Engineer: The surface this nanobody covers combines helices, a loop and an exposed strand edge on a transcriptional regulator-like protein from Leptospirillum.

The target is: MRKVVIQVENLEKGLNRFKTAWETGEPQGEFVTFDSVEVLLKTITTKRWELLRVLQKNGPMGIRPLARLLGRDVKNVHSDIQPLKEIGLIEDHENGVWVPFDQIESHIVLASVA

The starting binder is: EVQLVESGGGLVQPGGSLTLSCAASGFTVSSEPMAWYRQAPGKKRELVAGIATDGSTEYMDSVKGRFTISRDNAKNSVYLQMNSLRAEDTAVYYCATFLSRYIPGVTRSRDLWGQGTLVTVSS

Folding the sequences together gives this model.
């Protein structure tokens, strides 16, 4: 079972997590960490989130079949896949792409939320 | 696609020697800090030896002078040479690294561990 955590965290907390992992040897897991909620929302848009969900549910496939499932233009689906591959949520698999995680978890904490 | 695979564990007499190997795939060992950890039954996992990207090394006090960590870039592998072994060195040994990839506004990070290799030092 492979899980990734999407989160918003400043650089200082990220550096402390690395130091903790090195010193303790305790597994920390896999993360995609955004500097801010704004960057997260600009990167993982509603359409890109739907793409992730459909691809994860259906398993590895080519871009054309994925576009058909989404009811979207192939060129736009291809364009959405590139940023998702860059941040590591989508990977190449044989002749297509896939989401290599069984679980994608999102933790968003705003400092002023009580 | 990233993976670490340890090998070389086994049964050895006190005072003996053993070489552990850690083969990496999906990334280059020279580009990441690499470490060996060990965990004996009922004890916390502990850092045994580490090697930084610049080649500098560190060791826990009880293994200094007896263990040597090294890196072979051609084989994309890290080794732990263990000499003058003692019963207290009995443990499962793990190879590990901590990967980070930075993109403007985003960090992709993960720790990476092998499954471990058992070293038993028995009299």
């Amino acid at each position: 079972m492979r899980k990734v955590v999407i989160q918003v965290e400043n650089l200082e907390k990220g550096l402390n997590r690395f130091k903790t992992a090195w010193e303790t040897g305790e597994p920390q897991g896999e993360f995609v960490t955004f500097d801010s909620v704004e960057v997260l929302l600009k990167t993982i848009t509603t359409k890109r989130w739907e793409l992730l969900r459909v691809l994860q549910k259906n398993g590895p496939m080519g871009i054309r079949p994925l576009a058909r499932l989404l009811g979207r233009d192939v060129k736009n689906v291809h364009s959405d896949i590139q940023p998702l591959k860059e941040i590591g949520l989508i990977e190449d698999h044989e002749n297509g792409v896939w989401v290599p995680f069984d679980q994608i978890e999102s933790h968003i904490v705003l400092a002023s939320v009580a | 696609e990233v993976q670490l695979v340890e090998s070389g564990g086994g049964l050895v007499q006190p005072g003996g020697s053993l070489t552990l190997s850690c083969a990496a795939s999906g990334f280059t060992v020279s580009s990441e800090p690499m470490a060996w950890y060990r965990q004996a039954p009922g004890k916390k996992r502990e850092l045994v030896a580490g090697i930084a990207t610049d080649g500098s090394t560190e060791y826990m006090d009880s293994v200094k002078g007896r263990f040597t960590i090294s890196r072979d870039n051609a084989k994309n592998s890290v080794y732990l040479q263990m000499n003058s072994l003692r019963a207290e060195d009995t443990a499962v040994y793990y190879c590990a690294t901590f990967l980070s990839r930075y993109i403007p506004g985003v960090t992709r990070s993960r720790d990476l561990w092998g499954q471990g290799t058992l070293v038993t030092v028995s009299s």

How do they meet?

Analyst: The binder's CDR3 loop pairs its backbone with target Gly29, Phe31, Thr33 and Asp35, while binder Pro33, Ala35, Tyr37, Leu47, Glu58 and Phe98 surround target Trp22. Numbering is sequential along each chain, not an antibody scheme. All structures and outcomes here are computed predictions, not measurements.

Engineer: Does the first round's change, p.Glu58Leu, make the binder bind better?

Analyst: No, predicted binding is far worse. This CDR2 glutamate hydrogen-bonds to target Trp22, which a leucine side chain cannot do. The variant has no reliable placement, so blaming the lost bond is an inference.

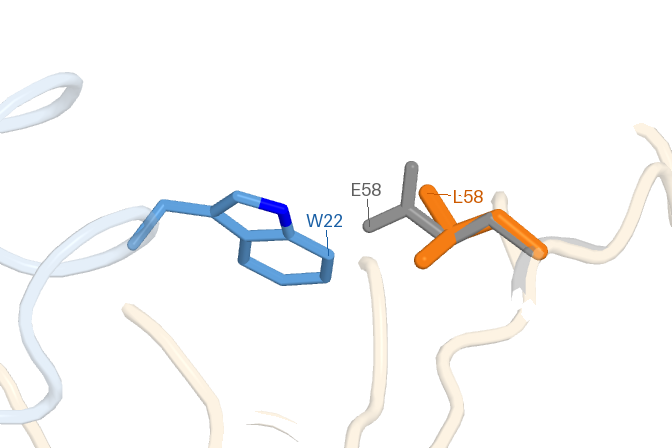
Binder p.Glu58Leu is overlaid on the earlier pose beside target Trp22, with the old side chain gray, the new one orange and the target blue. Throughout, dashed lines are the polar contacts of just the one model drawn; the discussion ignores those that don't recur across predictions.

Engineer: Does combining p.Ile103Ala, p.Gly105His, p.Arg110Asn and p.Asp111Thr retain, exceed or fall short of the running best's binding?

Analyst: It falls short in the prediction. In CDR3, Ala103 loses the packing against target Glu86 and Ile87, Asn110 loses the salt bridge to target Glu30, and Thr111 keeps only the backbone pairing with target Gly29. Binder His105 adds contacts with target Asp35 and Val39, but the binder shifts and several contacts with target Trp22 disappear. No single change can be blamed.

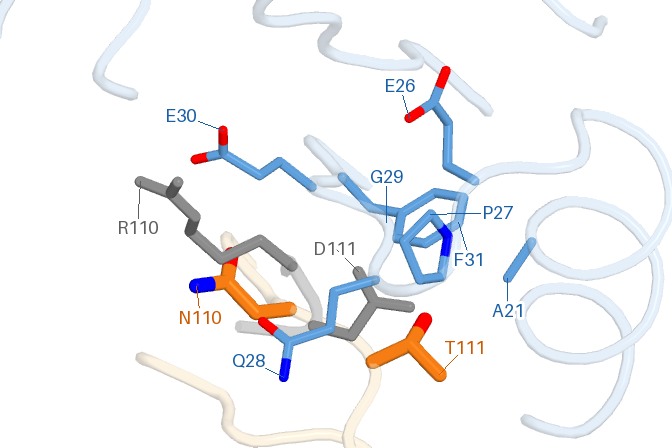
Binder p.Asp111Thr and p.Arg110Asn appear with target Pro27, Gln28, Gly29 and Glu30.

Engineer: Does p.Arg101Gly improve binding?

Analyst: No, it is predicted to be roughly neutral. This CDR3 arginine only grazes target Glu86, Ile87 and Gly88, so there may be little to lose. Nearby, binder Arg108 gives up its salt bridge and replaces binder Ile103 against target Ile87. The starting design stays.

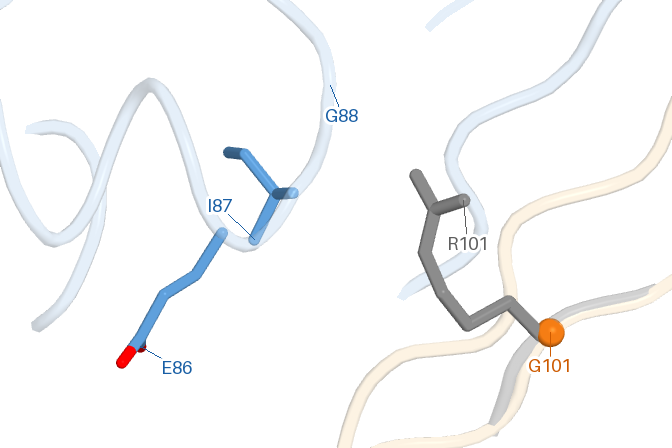
Binder p.Arg101Gly is shown with target Glu86, Ile87 and Gly88.

Engineer: Does binding get worse or better with p.Val106Met, p.Ser109Met and p.Asp111Asn?

Analyst: Far worse, the prediction says. Originally, binder Val106 rests against target Phe34 and Ile87, binder Ser109 pairs with the target strand, and binder Asp111 hydrogen-bonds to the backbone of target Gln28 and Gly29. No dependable pose emerges to show which change matters.

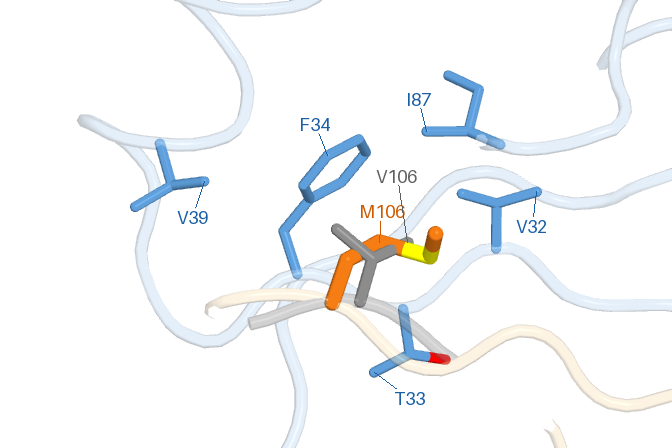
Binder p.Val106Met appears with target Phe34, Val39 and Ile87.

Engineer: Are p.Ile103His, p.Gly105Thr and p.Arg110Trp likely to hurt the interaction?

Analyst: Yes, they are expected to hurt it badly. They put a polar ring where the binder meets target Ile87, restrict a flexible backbone beside target Asp35, and remove the charge facing target Glu30. Any could contribute, since the new pose is uncertain.

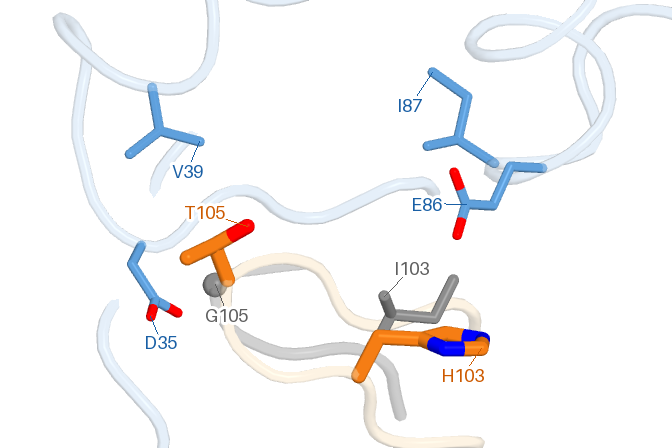
Binder p.Gly105Thr and p.Ile103His appear with target Asp35, Val39, Glu86 and Ile87.

Engineer: Do p.Glu58Trp, p.Arg101Thr, p.Gly105His and p.Arg110Gln make it bind better?

Analyst: No, modelled binding drops sharply. The binder gives up both the glutamate bonded to target Trp22 and the arginine paired with target Glu30. Those are plausible causes, but there is no trustworthy pose to check.

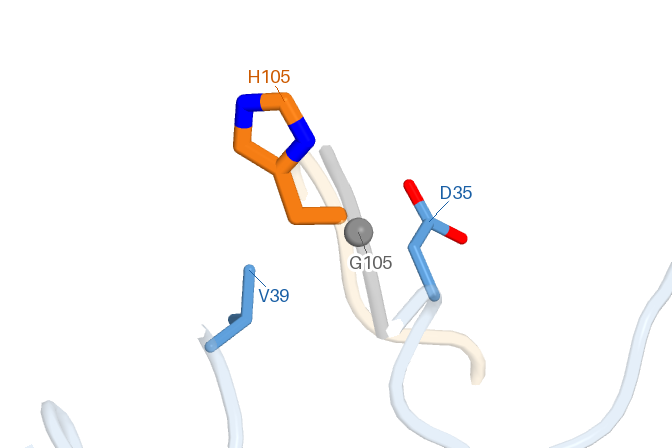
Binder p.Gly105His is shown with target Asp35 and Val39.

Engineer: Does p.Val106Ile retain, exceed or fall short of the running best's binding?

Analyst: It exceeds it in the prediction and becomes the running best. This CDR3 side chain keeps target Phe34 and Ile87 and now reaches target Val39 and Thr43, while binder Arg108 also settles against target Ile87. Isoleucine keeps valine's branching and adds one carbon, which probably fills this largely hydrophobic patch better.

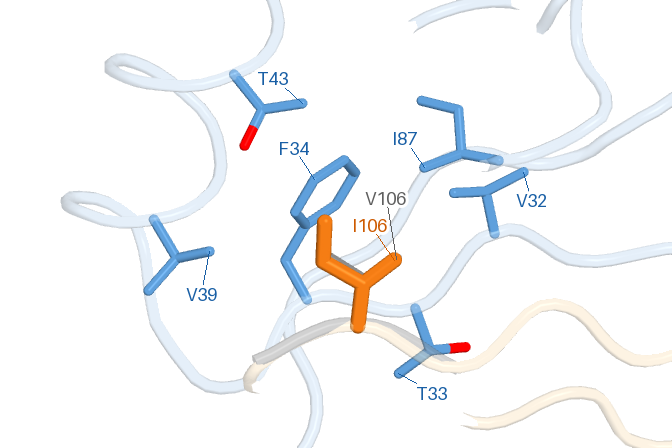
Binder p.Val106Ile appears with target Phe34, Val39, Thr43 and Ile87.

Engineer: On that background, do p.Glu58Leu, p.Gly105Arg, p.Ser109Val and p.Arg110Lys improve binding?

Analyst: No, they make predicted binding far worse. They alter the binder's partners for target Trp22, Asp35, Phe31 and Glu30, respectively, and leave its placement unresolved. The leucine is damaging alone in the first round, so it may be enough here.

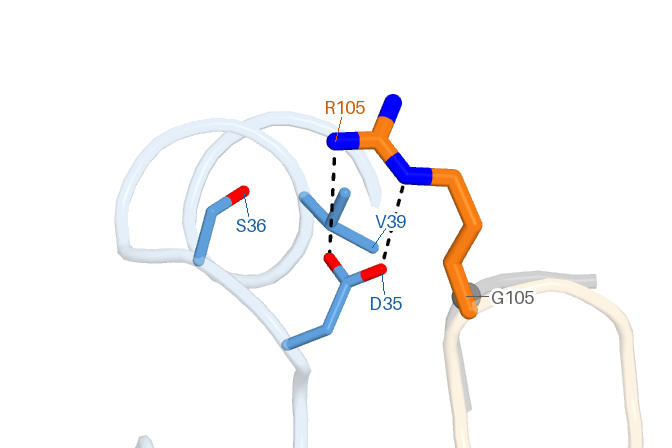
Binder p.Gly105Arg is shown with target Asp35, Ser36 and Val39.

Engineer: Is binding worse or better with p.Ala52Tyr, p.Thr107Tyr and p.Ser109Met?

Analyst: Better, as modelled, and all three are carried forward. In CDR2, Tyr52 packs against and hydrogen-bonds to target Trp22, where alanine makes no lasting contact. Binder Tyr107 and Met109 preserve the strand pairing, and the methionine adds packing with target Phe18, Gln28 and Phe31. Elsewhere, binder Tyr102 meets target Leu11. Covering more nonpolar surface probably helps, though the credit belongs to the set.

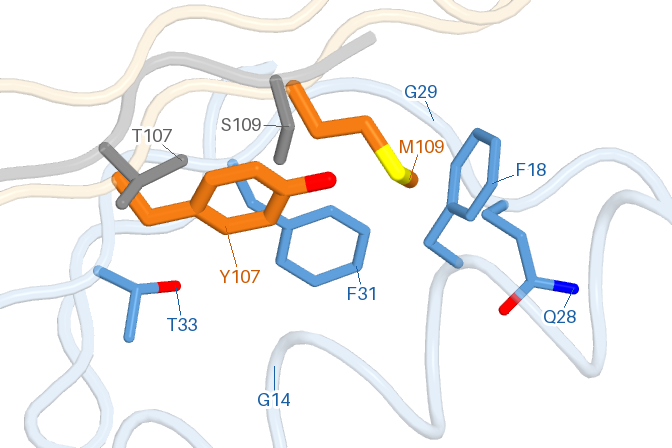
Binder p.Ser109Met and p.Thr107Tyr appear with target Phe18, Gln28, Phe31 and Thr33.

Engineer: Are p.Glu58Asp, p.Phe98Met, p.Arg108Lys and p.Asp111Glu likely to hurt?

Analyst: Yes, the predicted loss is large. The binder's shorter Asp58 no longer reaches target Trp22, and its Lys108 lacks the salt bridge to target Glu30. Binder Glu111 loses the backbone pairing with target Gly29, while binder Met98 keeps the same partners without an aromatic ring. Every charge is preserved, which suggests that length and shape matter too.

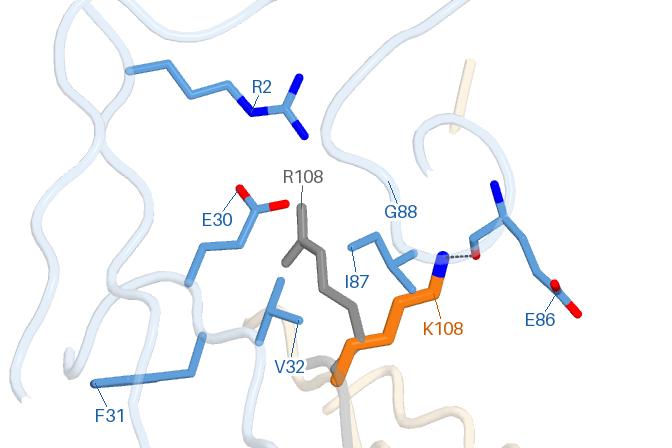
Binder p.Arg108Lys is shown with target Glu30, Val32, Glu86 and Ile87.

Engineer: Do p.Met34Ser, p.Ser100Tyr, p.Tyr102Gln and p.Arg108Tyr make it bind better?

Analyst: Yes, computed binding goes up, and all four join the running best. Binder Tyr108 trades the salt bridge to target Glu30 for a hydrogen bond and packing. It lets go of target Val32 and Ile87, but may relieve repulsion from target Arg2. Binder Ser34, in CDR1, only brushes target Trp22, and binder Tyr100 and Gln102 only brush target Leu11, which binder Tyr107 now packs against. This round isolates none of the four.

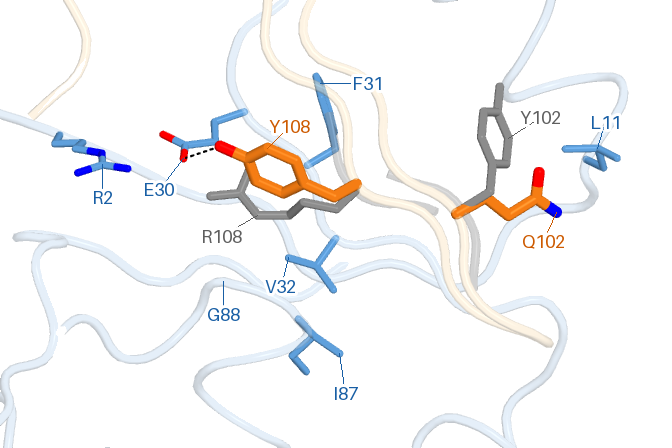
Binder p.Arg108Tyr and p.Tyr102Gln appear with target Arg2, Leu11 and Glu30.

Engineer: With p.Gly50Gln, p.Tyr107Asp, p.Arg110Gln and p.Asp111Tyr, does binding match, exceed or fall short of the running best?

Analyst: It is predicted to fall far short. The changes add bulk near target Trp22, remove a ring lying against target Leu11, Gly14 and Thr33, neutralize the partner of target Glu30, and replace the aspartate holding the target loop. Without a credible pose, the cause stays open.

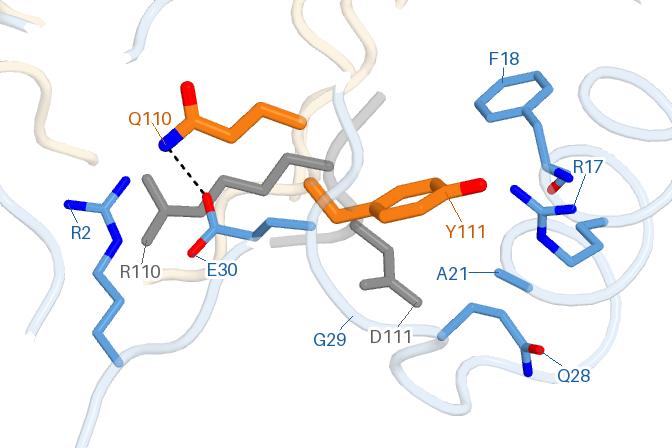
Binder p.Asp111Tyr and p.Arg110Gln appear with target Arg2, Gln28, Gly29 and Glu30.

Engineer: Does p.Ile103Leu improve binding?

Analyst: No, it is roughly neutral in the prediction. Either CDR3 side chain rests against target Glu86, so the branching seems unimportant here. Isoleucine stays.

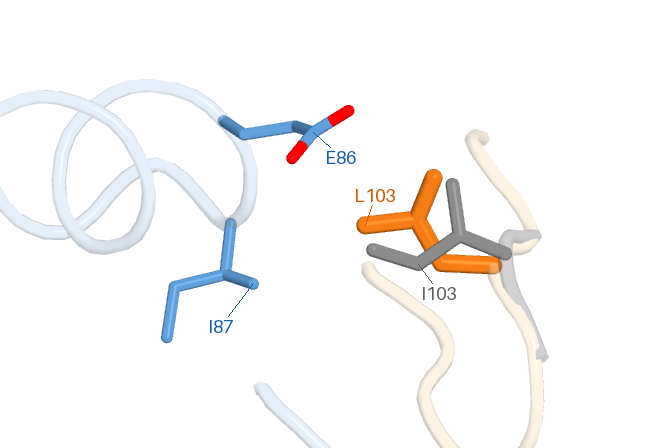
Binder p.Ile103Leu is shown with target Glu86 and Ile87.

Engineer: Does binding get worse or better with p.Arg110Tyr?

Analyst: Much worse, as computed. Tyrosine still touches target Glu30 but cannot form the salt bridge, and binder Tyr108 shifts its packing from that glutamate to target Phe31 and Val32. As a lone change, this suggests that the arginine's charge pairing outweighs any repulsion from target Arg2.

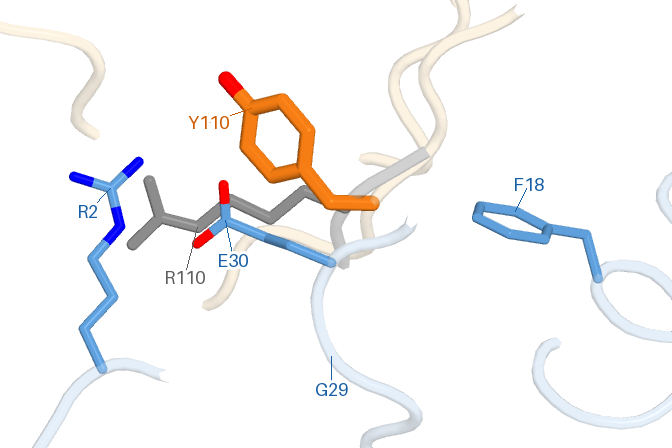
Binder p.Arg110Tyr appears with target Arg2, Phe18, Gly29 and Glu30.

Engineer: Is p.Tyr52Leu likely to hurt the interaction?

Analyst: No, it is expected to stay about the same. In the running best, binder Tyr52 already lacks its earlier hydrogen bond to target Trp22, and leucine apparently supplies comparable packing. Tyrosine is kept.

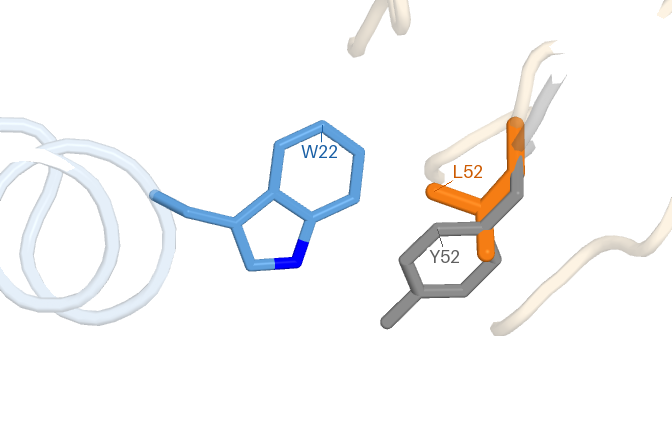
Binder p.Tyr52Leu is shown with target Trp22.

Engineer: Do p.Ser34Met, p.Ile106Val and p.Met109Ser make it bind better?

Analyst: No, these reversions weaken predicted binding. Binder Val106 loses target Val39 and Thr43, and binder Ser109 loses target Phe18. Binder Met34 remains peripheral, although binder Tyr52 regains its hydrogen bond. Lost packing is the likely cause, consistent with the earlier round on isoleucine alone.

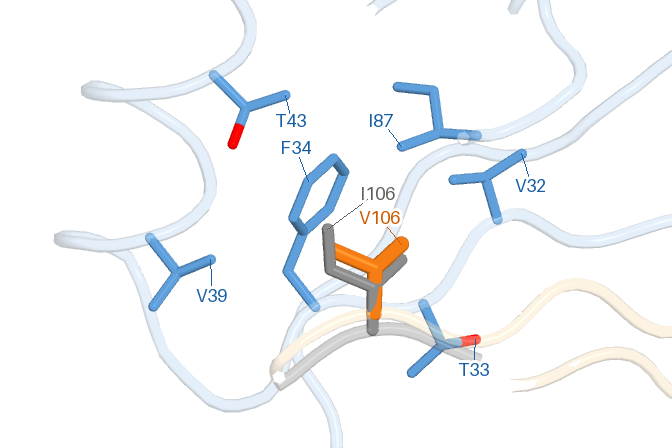
Binder p.Ile106Val appears with target Phe34, Val39, Thr43 and Ile87.

Engineer: Which design is best overall?

Analyst: The one from round eleven, with a confidently modelled interface and far better predicted binding than the start. It carries p.Met34Ser, p.Ala52Tyr, p.Ser100Tyr, p.Tyr102Gln, p.Val106Ile, p.Thr107Tyr, p.Arg108Tyr and p.Ser109Met.

Its sequence is: EVQLVESGGGLVQPGGSLTLSCAASGFTVSSEPSAWYRQAPGKKRELVAGIYTDGSTEYMDSVKGRFTISRDNAKNSVYLQMNSLRAEDTAVYYCATFLYRQIPGIYYMRDLWGQGTLVTVSS

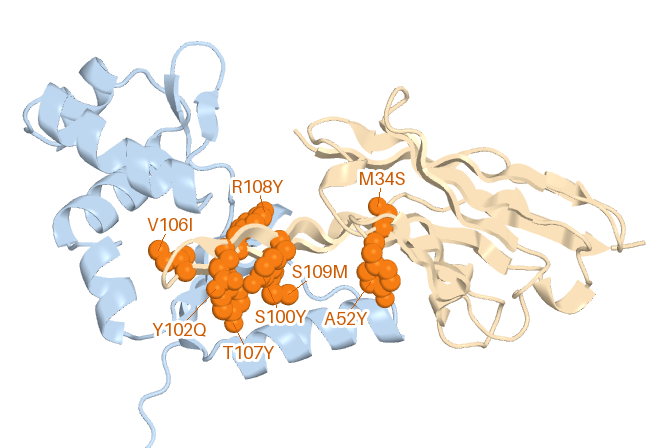
The final complex shows the target in pale blue and the binder in pale orange, with side chains that differ from the start as orange spheres.

Engineer: What does this target want from a binder?

Analyst: The predictions favor a CDR3 that pairs with the target's strand edge and covers the nonpolar surface beside it. The clearest preferences are binder Ile106, filling the patch around target Phe34, and binder Arg110, pairing with target Glu30. Binder Tyr107, Tyr108 and Met109 for packing, and Asp111 for holding the target loop, have support only from grouped changes.

They also favor enclosing target Trp22 with aromatic and aliphatic side chains, including binder Tyr37, Leu47, Phe98 and either tyrosine or leucine at 52. Binder position 103 accepts isoleucine or leucine. Binder Glu58 is worth keeping, since every variant replacing it fares far worse, although its hydrogen bond is not among the final contacts.

They argue against removing the charge at binder position 110, shrinking the side chains at 106 and 109, and assuming that a swap is harmless because it preserves charge.